# Minibinder changes against Clostridial hydrophobic W

An arginine stands out in a loop near the C-terminus of the target, offering a positive charge at its tip and a stretch of hydrocarbon beneath. The target is Clostridial hydrophobic W from Collinsella intestinalis, possibly a single domain of it, and the binder is a helical minibinder of 94 residues. All structures and binding outcomes here are computed predictions, not measurements.

Target sequence: MNIQTHVQNIGWQTPVSDGMIAGTTGRALHVEALKLSLGPGIESGGIQVRAHVSNIGWQDWTSSMAGTTGRNLAVEAVQIRLNGAAEANYDVWYRVHSSEFGWLGWTKNGENAGSEGYARSVEALQVSITPKGASAPGSTARPFVKR

Starting binder: DVERYYDALKDLSGIDYPRFQRIIRNPRALRRLRRFVRRYLIPVLRYERLVEQAEARGDKALAERYADRYHAAHMVAYRESRRMRADIERRLAA

In silico complex, binder last:
């Protein structure tokens, strides 16, 4: 699968593959938008994302770009889910690096990752596809914090 | 032996490798970096290991408590890293 982020002051970064870090850490640069794709061999339109965007709130589910560009609005939280044959056979795990909080725990399949009510941006994320029922890629402690 | 913390320093503070090399060659800058690592960075890394250990034992409640401490420590370390970087730049310029 591929993950691509639009990062404050950088723009669109080169896509990264499954499990790799998309975005940046330690630079205080927020993610403004993101795109996910499963790639060939998995049913088209099988992954969707929602972003909680600063000053807007939660957007609708999309198979294309979540978030915004050209507005300097941070993504603060995400939800990622699989559909169709992908959902039947796989889990999608994800975690975010939240401004000042650091890496939050892994969560999956439409659950919240990131923060709400803290005005803390997502600076980076990781997304990993695993066989349905497989173990988390890492710690699942505190994937989401709400004020 | 701050070299073993470079990856964590980069992730937390954004110090890249060329800057890090300048720091370790300057005694006043290196002392400042060592103080930051000891006081702020090591507690963050310790809590991270404690989360991992608690999860390996299946103790989810303990893992959540250590995760809360990790994030609190990370917030402090992040803010202090900005002060540390400013102080280091002054020492490198001196």
């Amino acid at each position: 699968m591929n993950i691509q982020t639009h990062v404050q002051n950088i723009g669109w970064q080169t896509p990264v593959s499954d499990g790799m870090i998309a975005g940046t850490t330690g630079r205080a640069l927020h993610v403004e938008a993101l795109k996910l794709s499963l790639g060939p061999g998995i049913e088209s339109g099988g992954i969707q994302v929602r972003a909680h965007v600063s000053n807007i709130g939660w957007q609708d589910w999309t198979s294309s770009m979540a978030g915004t560009t050209g507005r300097n609005l941070a993504v603060e939280a995400v939800q990622i889910r699989l559909n169709g044959a992908a959902e039947a056979n796989y889990d999608v795990w994800y975690r975010v690096h939240s401004s000042e909080f650091g890496w939050l725990g892994w969560t999956k399949n439409g659950e919240n990752a990131g923060s709400e009510g803290y005005a803390r941006s997502v600076e980076a994320l990781q997304v990993s596809i695993t066989p349905k029922g497989a173990s988390a890629p890492g710690s699942t402690a505190r994937p989401f914090v709400k004020r | 032996d701050v070299e073993r913390y470079y990856d964590a320093l980069k992730d937390l503070s954004g110090i890249d490798y060329p800057r890090f090399q300048r720091i370790i060659r300057n005694p006043r800058a290196l002392r400042r970096l060592r103080r930051f690592v000891r006081r702020y960075l090591i507690p963050v890394l310790r809590y991270e290991r404690l989360v991992e250990q608690a999860e390996a034992r299946g103790d989810k409640a303990l893992a959540e408590r250590y995760a809360d401490r990790y994030h609190a420590a990370h917030m402090v370390a992040y803010r202090e890293s900005r002060r540390m970087r400013a102080d280091i730049e002054r020492r490198l310029a001196a």

The arginine is target R142, met in the starting model by E64, A67 and D68 of binder helix 4. Further along, that helix runs past target E100, F101, G102 and L104. Binder E55, in helix 3, hydrogen-bonds to target S139 through A141, while binder D11 and G14 meet the target loop at T25 and G26.

Every change is made in the binder. Each mutant is built from, and compared with, the best design so far, called the parent.

## 1. Y5M, M75A

Y5, in helix 1, has no lasting contact with the target. M75, in helix 4, lies against target E100 and F101 and shares a backbone hydrogen bond with E100.

The mutant looks like a better binder in the prediction and becomes the parent. A75 keeps the backbone bond and still touches E100, while M5 stays off the interface. Binder H71 now rests on F101, and binder R79 is no longer near the like charge of target R120. A smaller residue at 75 may let the helix settle, though the two changes are not tested separately.

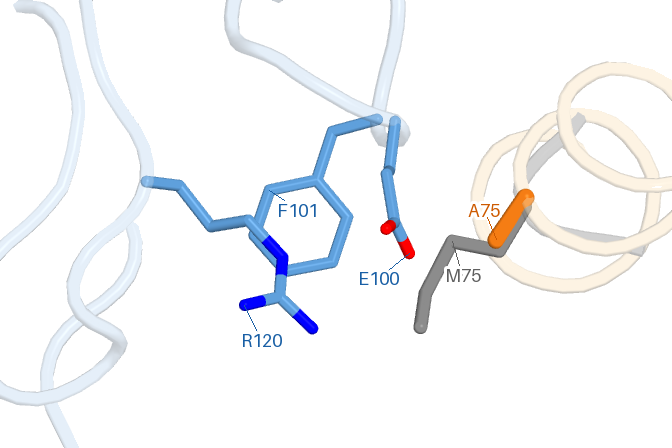
M75A near target E100, F101 and R120, with the old side chain gray, the new one orange and target residues blue. The close-ups each come from a single predicted structure, whose polar contacts are dashed; the discussion ignores those that don't recur across predictions.

## 2. K10I, A63H

K10, in helix 1, grazes target T25 and G26. A63, in helix 4, just reaches target A141.

With these changes, the binder is expected to bind far worse, and the parent stays. No reliable placement on the target emerges. Histidine may crowd the A141 loop, or isoleucine may be a poor substitute for a flexible, charged lysine.

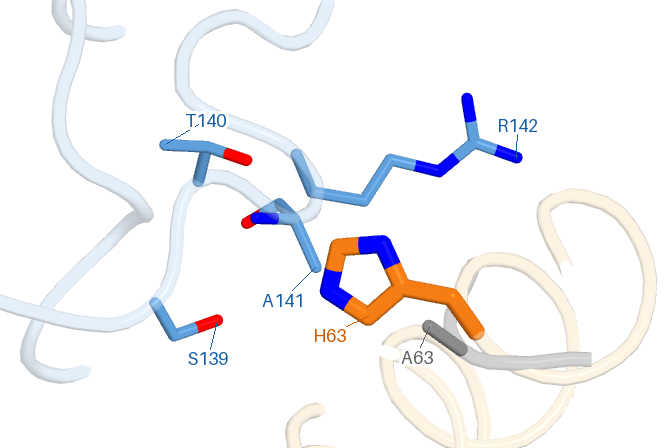
A63H laid onto the parent's pose, beside target S139 to R142.

## 3. E64Q, A67I, D68E, R82Y

All four positions are in helix 4. E64 and D68 form salt bridges to target R142, A67 sits against target A141 and R142, and R82 brushes target G26.

In the model, the complex is strongly destabilized, so the mutant is dropped. Its pose is too uncertain to read. Removing a charge, lengthening an acid and adding a branched side chain could each disturb the fit around R142, and R82Y may also contribute.

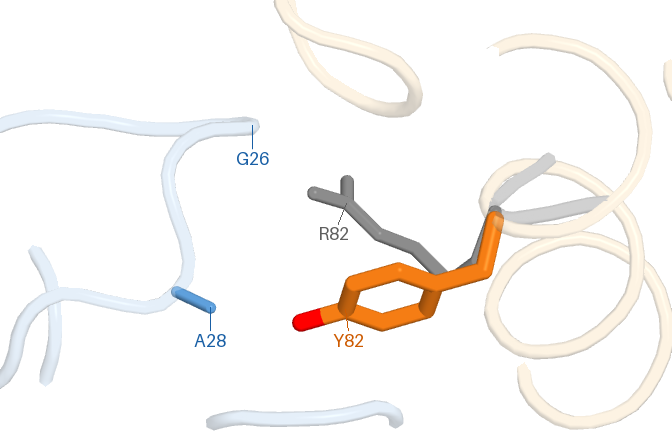
R82Y laid onto the parent's pose, with target G26 and A28.

## 4. E55D, E64L, D68N, Y78E

E55 hydrogen-bonds to target S139 and the backbone of T140 and A141. E64 and D68 pair with target R142, and Y78, in helix 4, leans on target E100.

This is probably a much worse binder by the calculation, and the parent is kept. The model finds no dependable pose. The arginine loses its acidic partners, the shorter D55 may fall short of the loop, and E78 puts a negative charge near E100. Any of these could be responsible.

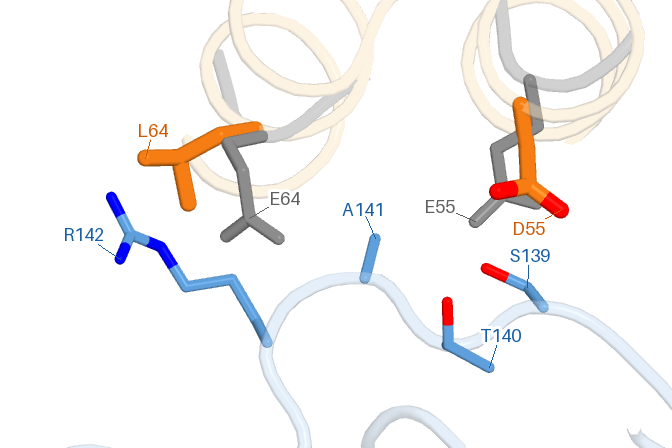
E55D and E64L laid onto the parent's pose, next to target S139 to R142.

## 5. F20Y

F20, in helix 2, makes no regular contact with the target.

The F20Y mutant looks neither better nor worse in predicted binding and is not carried forward. Y20 also stays clear of the target, so its added hydroxyl apparently has nothing to offer the interface.

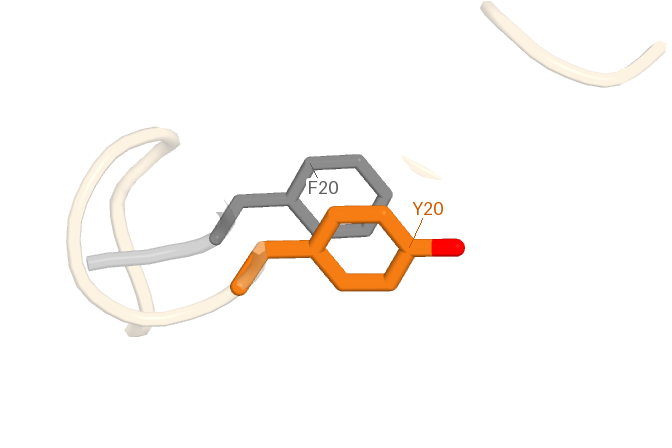
F20Y, with no target residue close enough to draw.

## 6. H71M

H71, in helix 4, touches target F101 and L104 and hydrogen-bonds to the F101 backbone.

With H71M in place, the binder is predicted to bind better, and this becomes the parent. Methionine gives up the hydrogen bond but keeps F101 and L104 and extends to target R142 and V145. Neighboring binder Y70 now lies on target G102 and hydrogen-bonds to the W103 backbone. A flexible, nonpolar side chain likely fits this largely hydrophobic patch better than a polar ring.

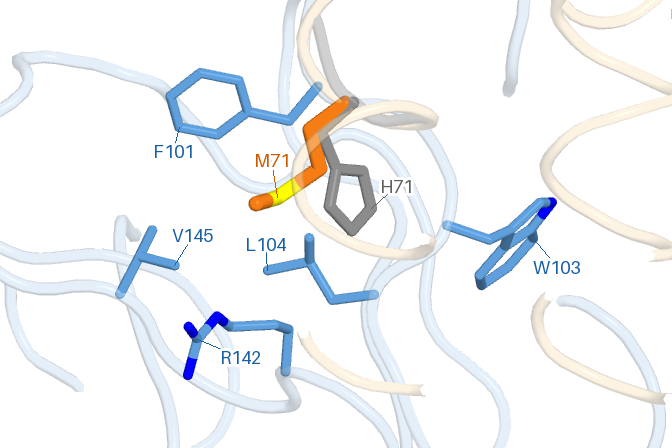
H71M among target F101, W103, L104, R142 and V145.

## 7. E64I, A75E

E64 lies along target A141 and R142, bonding to both the charged group and the backbone of the arginine. A75 sits against target E100, with a hydrogen bond between their backbones.

The modeled complex is greatly destabilized, and the parent stands. The binder has no trustworthy position. Both changes look electrostatically unfavorable: isoleucine cannot pair with R142, and glutamate brings a like charge up to E100.

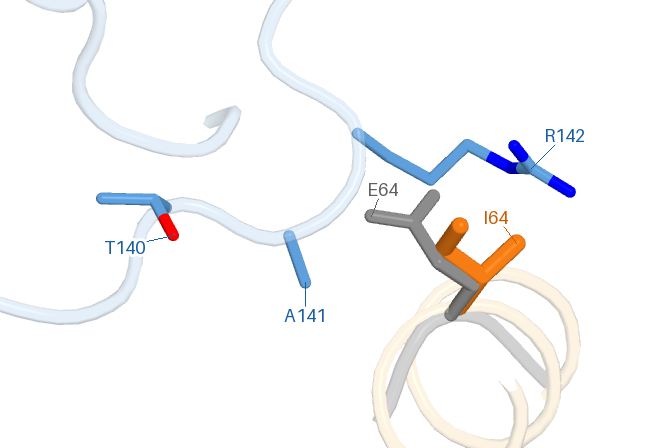
E64I laid onto the parent's pose, by target T140, A141 and R142.

## 8. K10N, G14F, H74P, Y78N

K10 skims target T25 and G26, and G14, in the loop after helix 1, skims G26. H74, in helix 4, covers target F101 and G102 and hydrogen-bonds to the backbone of E100 and G102. Y78 rests on E100.

The prediction is for a much worse binder, which is set aside without a credible pose. Proline is a natural suspect, since it removes the histidine's bonds and tends to kink a helix, but the other three changes cannot be cleared.

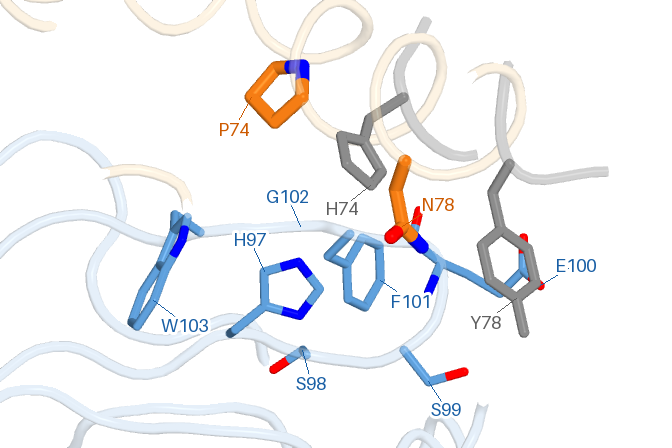
H74P and Y78N alongside target H97 to W103.

## 9. S13P

S13, at the end of helix 1, only grazes target G26.

The mutant looks about equal to the parent in predicted binding, so serine stays. P13 lightly touches target G26 and A28, and binder Y78 picks up contact with target S99 and a hydrogen bond to E123, to no evident benefit. Proline is probably tolerated because the helix is already ending.

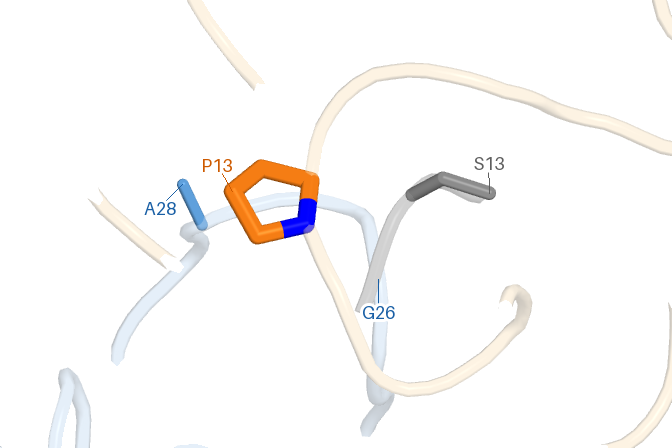
S13P near target G26 and A28.

## 10. Y70F, R79K

Both positions are in helix 4. Y70 lies on target G102 and hydrogen-bonds to the W103 backbone, while R79 forms a salt bridge with target E100.

With these changes, the binder is expected to bind about the same, and the parent is retained. F70 only brushes target F101 and W103, and K79 has no persistent partner. Neither the tyrosine's hydrogen bond nor this salt bridge seems essential.

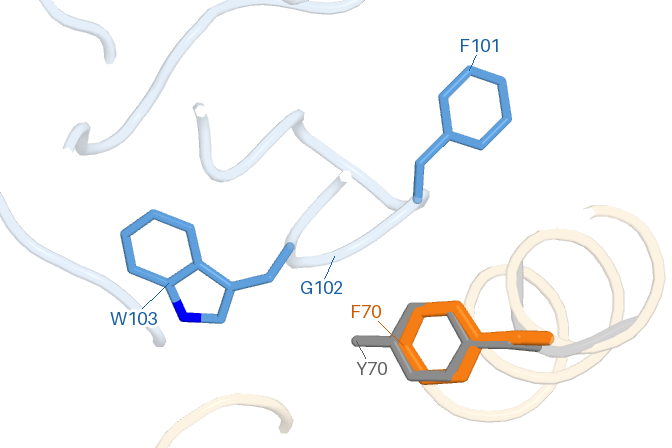
Y70F beside target F101, G102 and W103.

## 11. A67V

A67 points its methyl group from helix 4 at target A141 and R142.

When A67V is modeled, the complex is strongly destabilized, and alanine is kept. Valine touches the same residues, but binder E64 no longer nestles against R142 and binder Y70 loses its contact with target G102. Binder Y78 gains contact with target E123, which does not compensate. The space seems to fit only a small side chain, with a branched one pushing the helix out of place. That would also fit A67I in mutant 3.

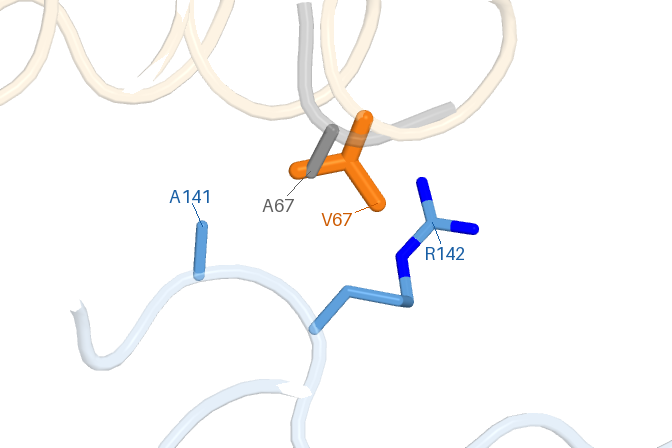
A67V against target A141 and R142.

## 12. L12F, M71N

L12, in helix 1, has marginal contact with target G26. M71 lies among target F101, L104, R142 and V145.

This is probably a far worse binder according to the model, and it is dropped. No pose can be trusted. Short, polar asparagine would leave the hydrophobic patch poorly covered, although the bulkier F12 may do harm too.

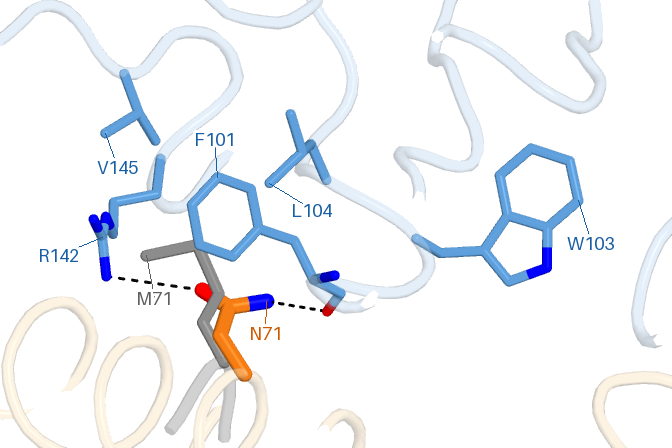
M71N with target F101, W103, L104, R142 and V145.

## 13. V51I

V51, in helix 3, is at the fringe of target S139 and A141.

The V51I mutant looks no better or worse in the prediction and is not adopted. Isoleucine makes the same faint contacts, suggesting that this edge has room for another carbon but little use for it.

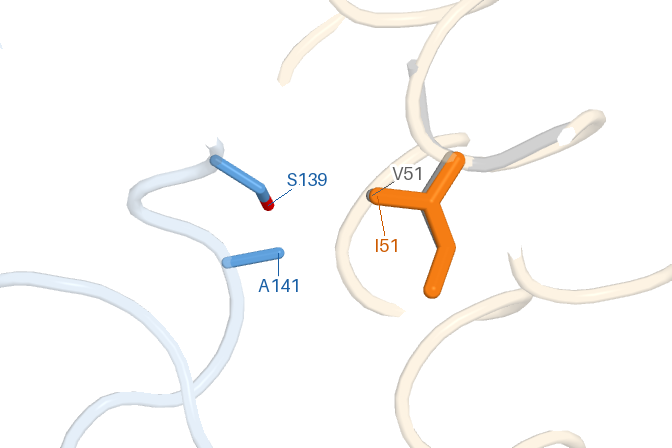
V51I near target S139 and A141.

## 14. D7R, Y78A

D7, in helix 1, does not engage the target. Y78 rests its ring on target E100.

With both in place, the binder is predicted to bind better and becomes the parent. R7 finds no stable partner, A78 only just reaches E100, and binder H74 now lies against that glutamate. Removing the ring may let the helix sit more comfortably, but the charge reversal at 7 could also contribute. E78 and N78 appear only among several other changes, so they say little about the size preferred here.

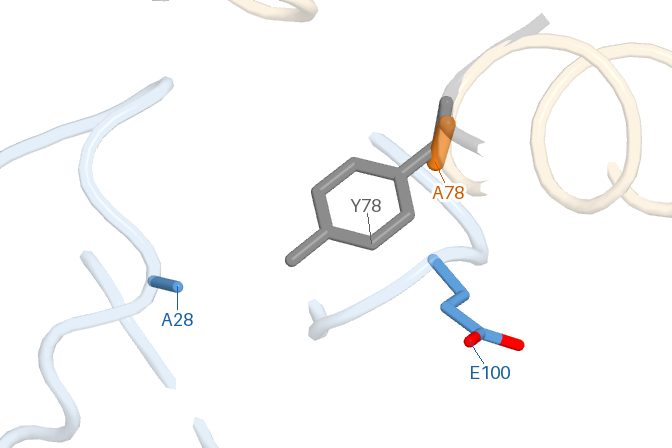
Y78A with target A28 and E100.

## 15. I24L, I42L

I24, in helix 2, and I42, in helix 3, have no sustained target contacts.

The modeled complex is essentially unaffected, and the parent stays. Neither leucine engages the target, and exchanging one hydrophobic isomer for another probably leaves the fold much as it is.

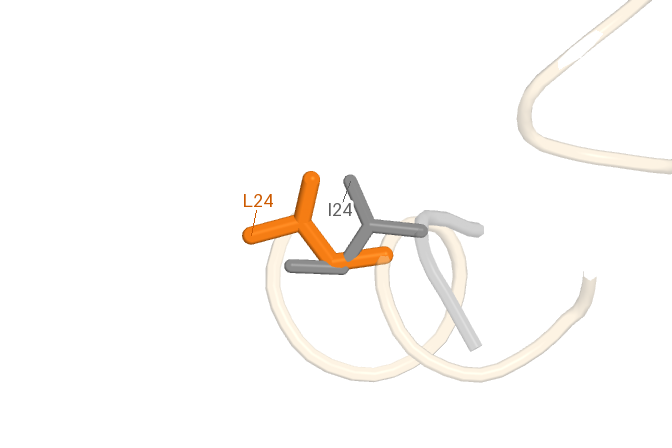
I24L, with no target residue within drawing range.

## 16. Y17R, E80A, S81G, I88V

Y17 is in helix 2, and E80, S81 and I88 are in helix 4. None holds a contact with the target.

This is probably a better binder by the calculation, and it becomes the parent. The new residues also stay off the target, but binder K10 gains a hydrogen bond to target T25. The contacts do not explain how the gain arises. A small shift between helices or the more positive net charge is possible.

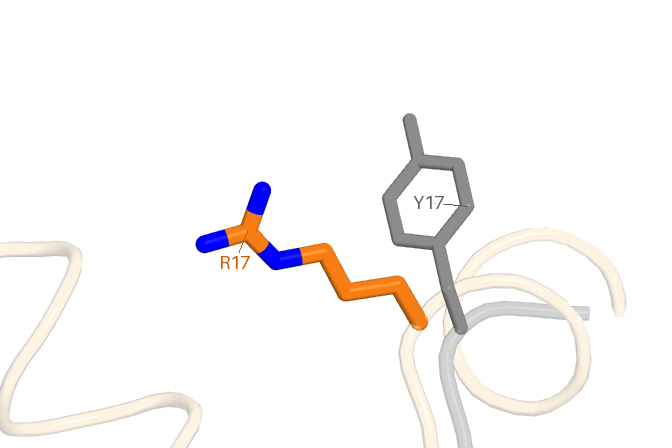
Y17R, with no target residue near enough to show.

## 17. Y70S, M71G, A75S, R79L

All four are in helix 4. Y70 meets target G102 and W103, and M71 covers target F101, L104 and V145. A75 sits against target E100, with which R79 forms a salt bridge.

The mutant looks like a far worse binder in the prediction and is dropped. It has no convincing placement. Glycine would uncover the hydrophobic patch and loosen the helix, and serine at 70 removes a ring that mutant 10 preserves. The individual costs cannot be separated.

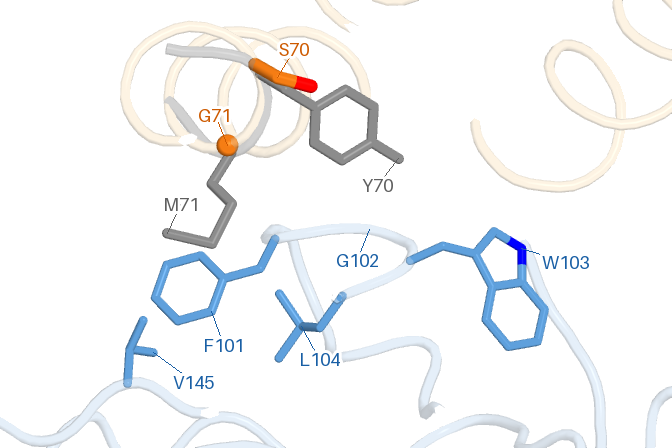
M71G and Y70S laid onto the parent's pose, with target F101 to L104 and V145.

## 18. S13F, A80E

S13 lightly touches target G26 from the end of helix 1. A80, in helix 4, is off the interface.

With these changes, the binder is expected to bind far worse, and the parent is kept. F13 still only grazes G26, and E80 has no target partner. Binder K10 loses its hydrogen bond to target T25, while binder D11 loses its close fit against T25 and its hydrogen bond to target W103. Since earlier parents carry E80, the large ring displacing helix 1 is a plausible cause, though it is not isolated.

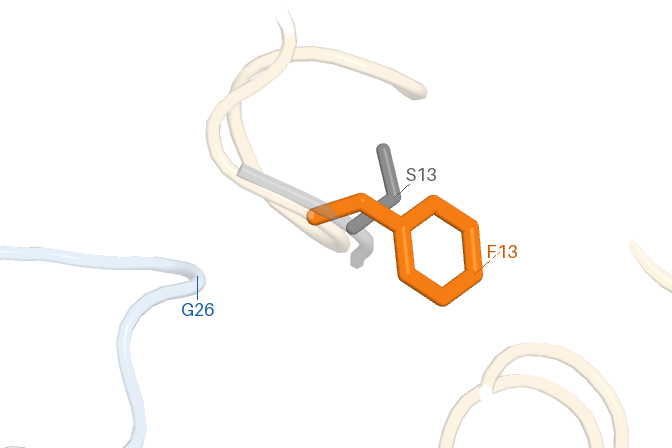
S13F next to target G26.

## The best design and what the target favors

The best design is mutant 16, which carries Y5M, D7R, Y17R, H71M, M75A, Y78A, E80A, S81G and I88V. It is predicted to bind far better than the start, with a confidently modeled interface.

Final binder: DVERMYRALKDLSGIDRPRFQRIIRNPRALRRLRRFVRRYLIPVLRYERLVEQAEARGDKALAERYADRYMAAHAVAARAGRRMRADVERRLAA

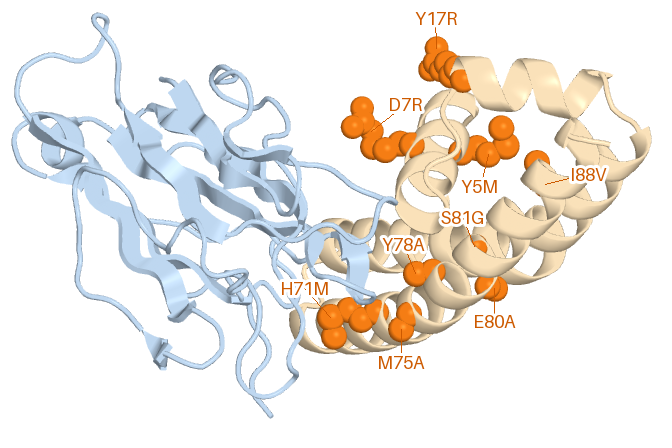
The final complex, with the target pale blue, the binder pale orange and side chains that differ from the start as orange spheres.

The predictions favor an interface carried mainly by binder helix 4. At target R142, they favor acidic partners at binder 64 and 68 and a small alanine at 67, where valine alone is very costly. Every mutant that replaces E64 fares far worse, though always with other changes present. Binder E55 supplies hydrogen bonds to the same loop.

Over target F101, L104 and V145, a long, flexible, hydrophobic residue is favored at binder 71, with methionine the best tried. Binder H74 bonds to the target backbone nearby, and position 70 appears to accept tyrosine or phenylalanine. Around target E100, the best design has alanines at 75 and 78 and salt bridges from R79 and R82, although the one from R79 seems dispensable. Binder K10 and D11 add hydrogen bonds at target T25, with D11 also reaching G26 and W103.

The predictions argue most directly against extra bulk at binder 67. From combined changes, they also suggest avoiding the loss of acids facing R142, new acids facing E100, a short side chain at 71, proline at 74 and large rings near target G26.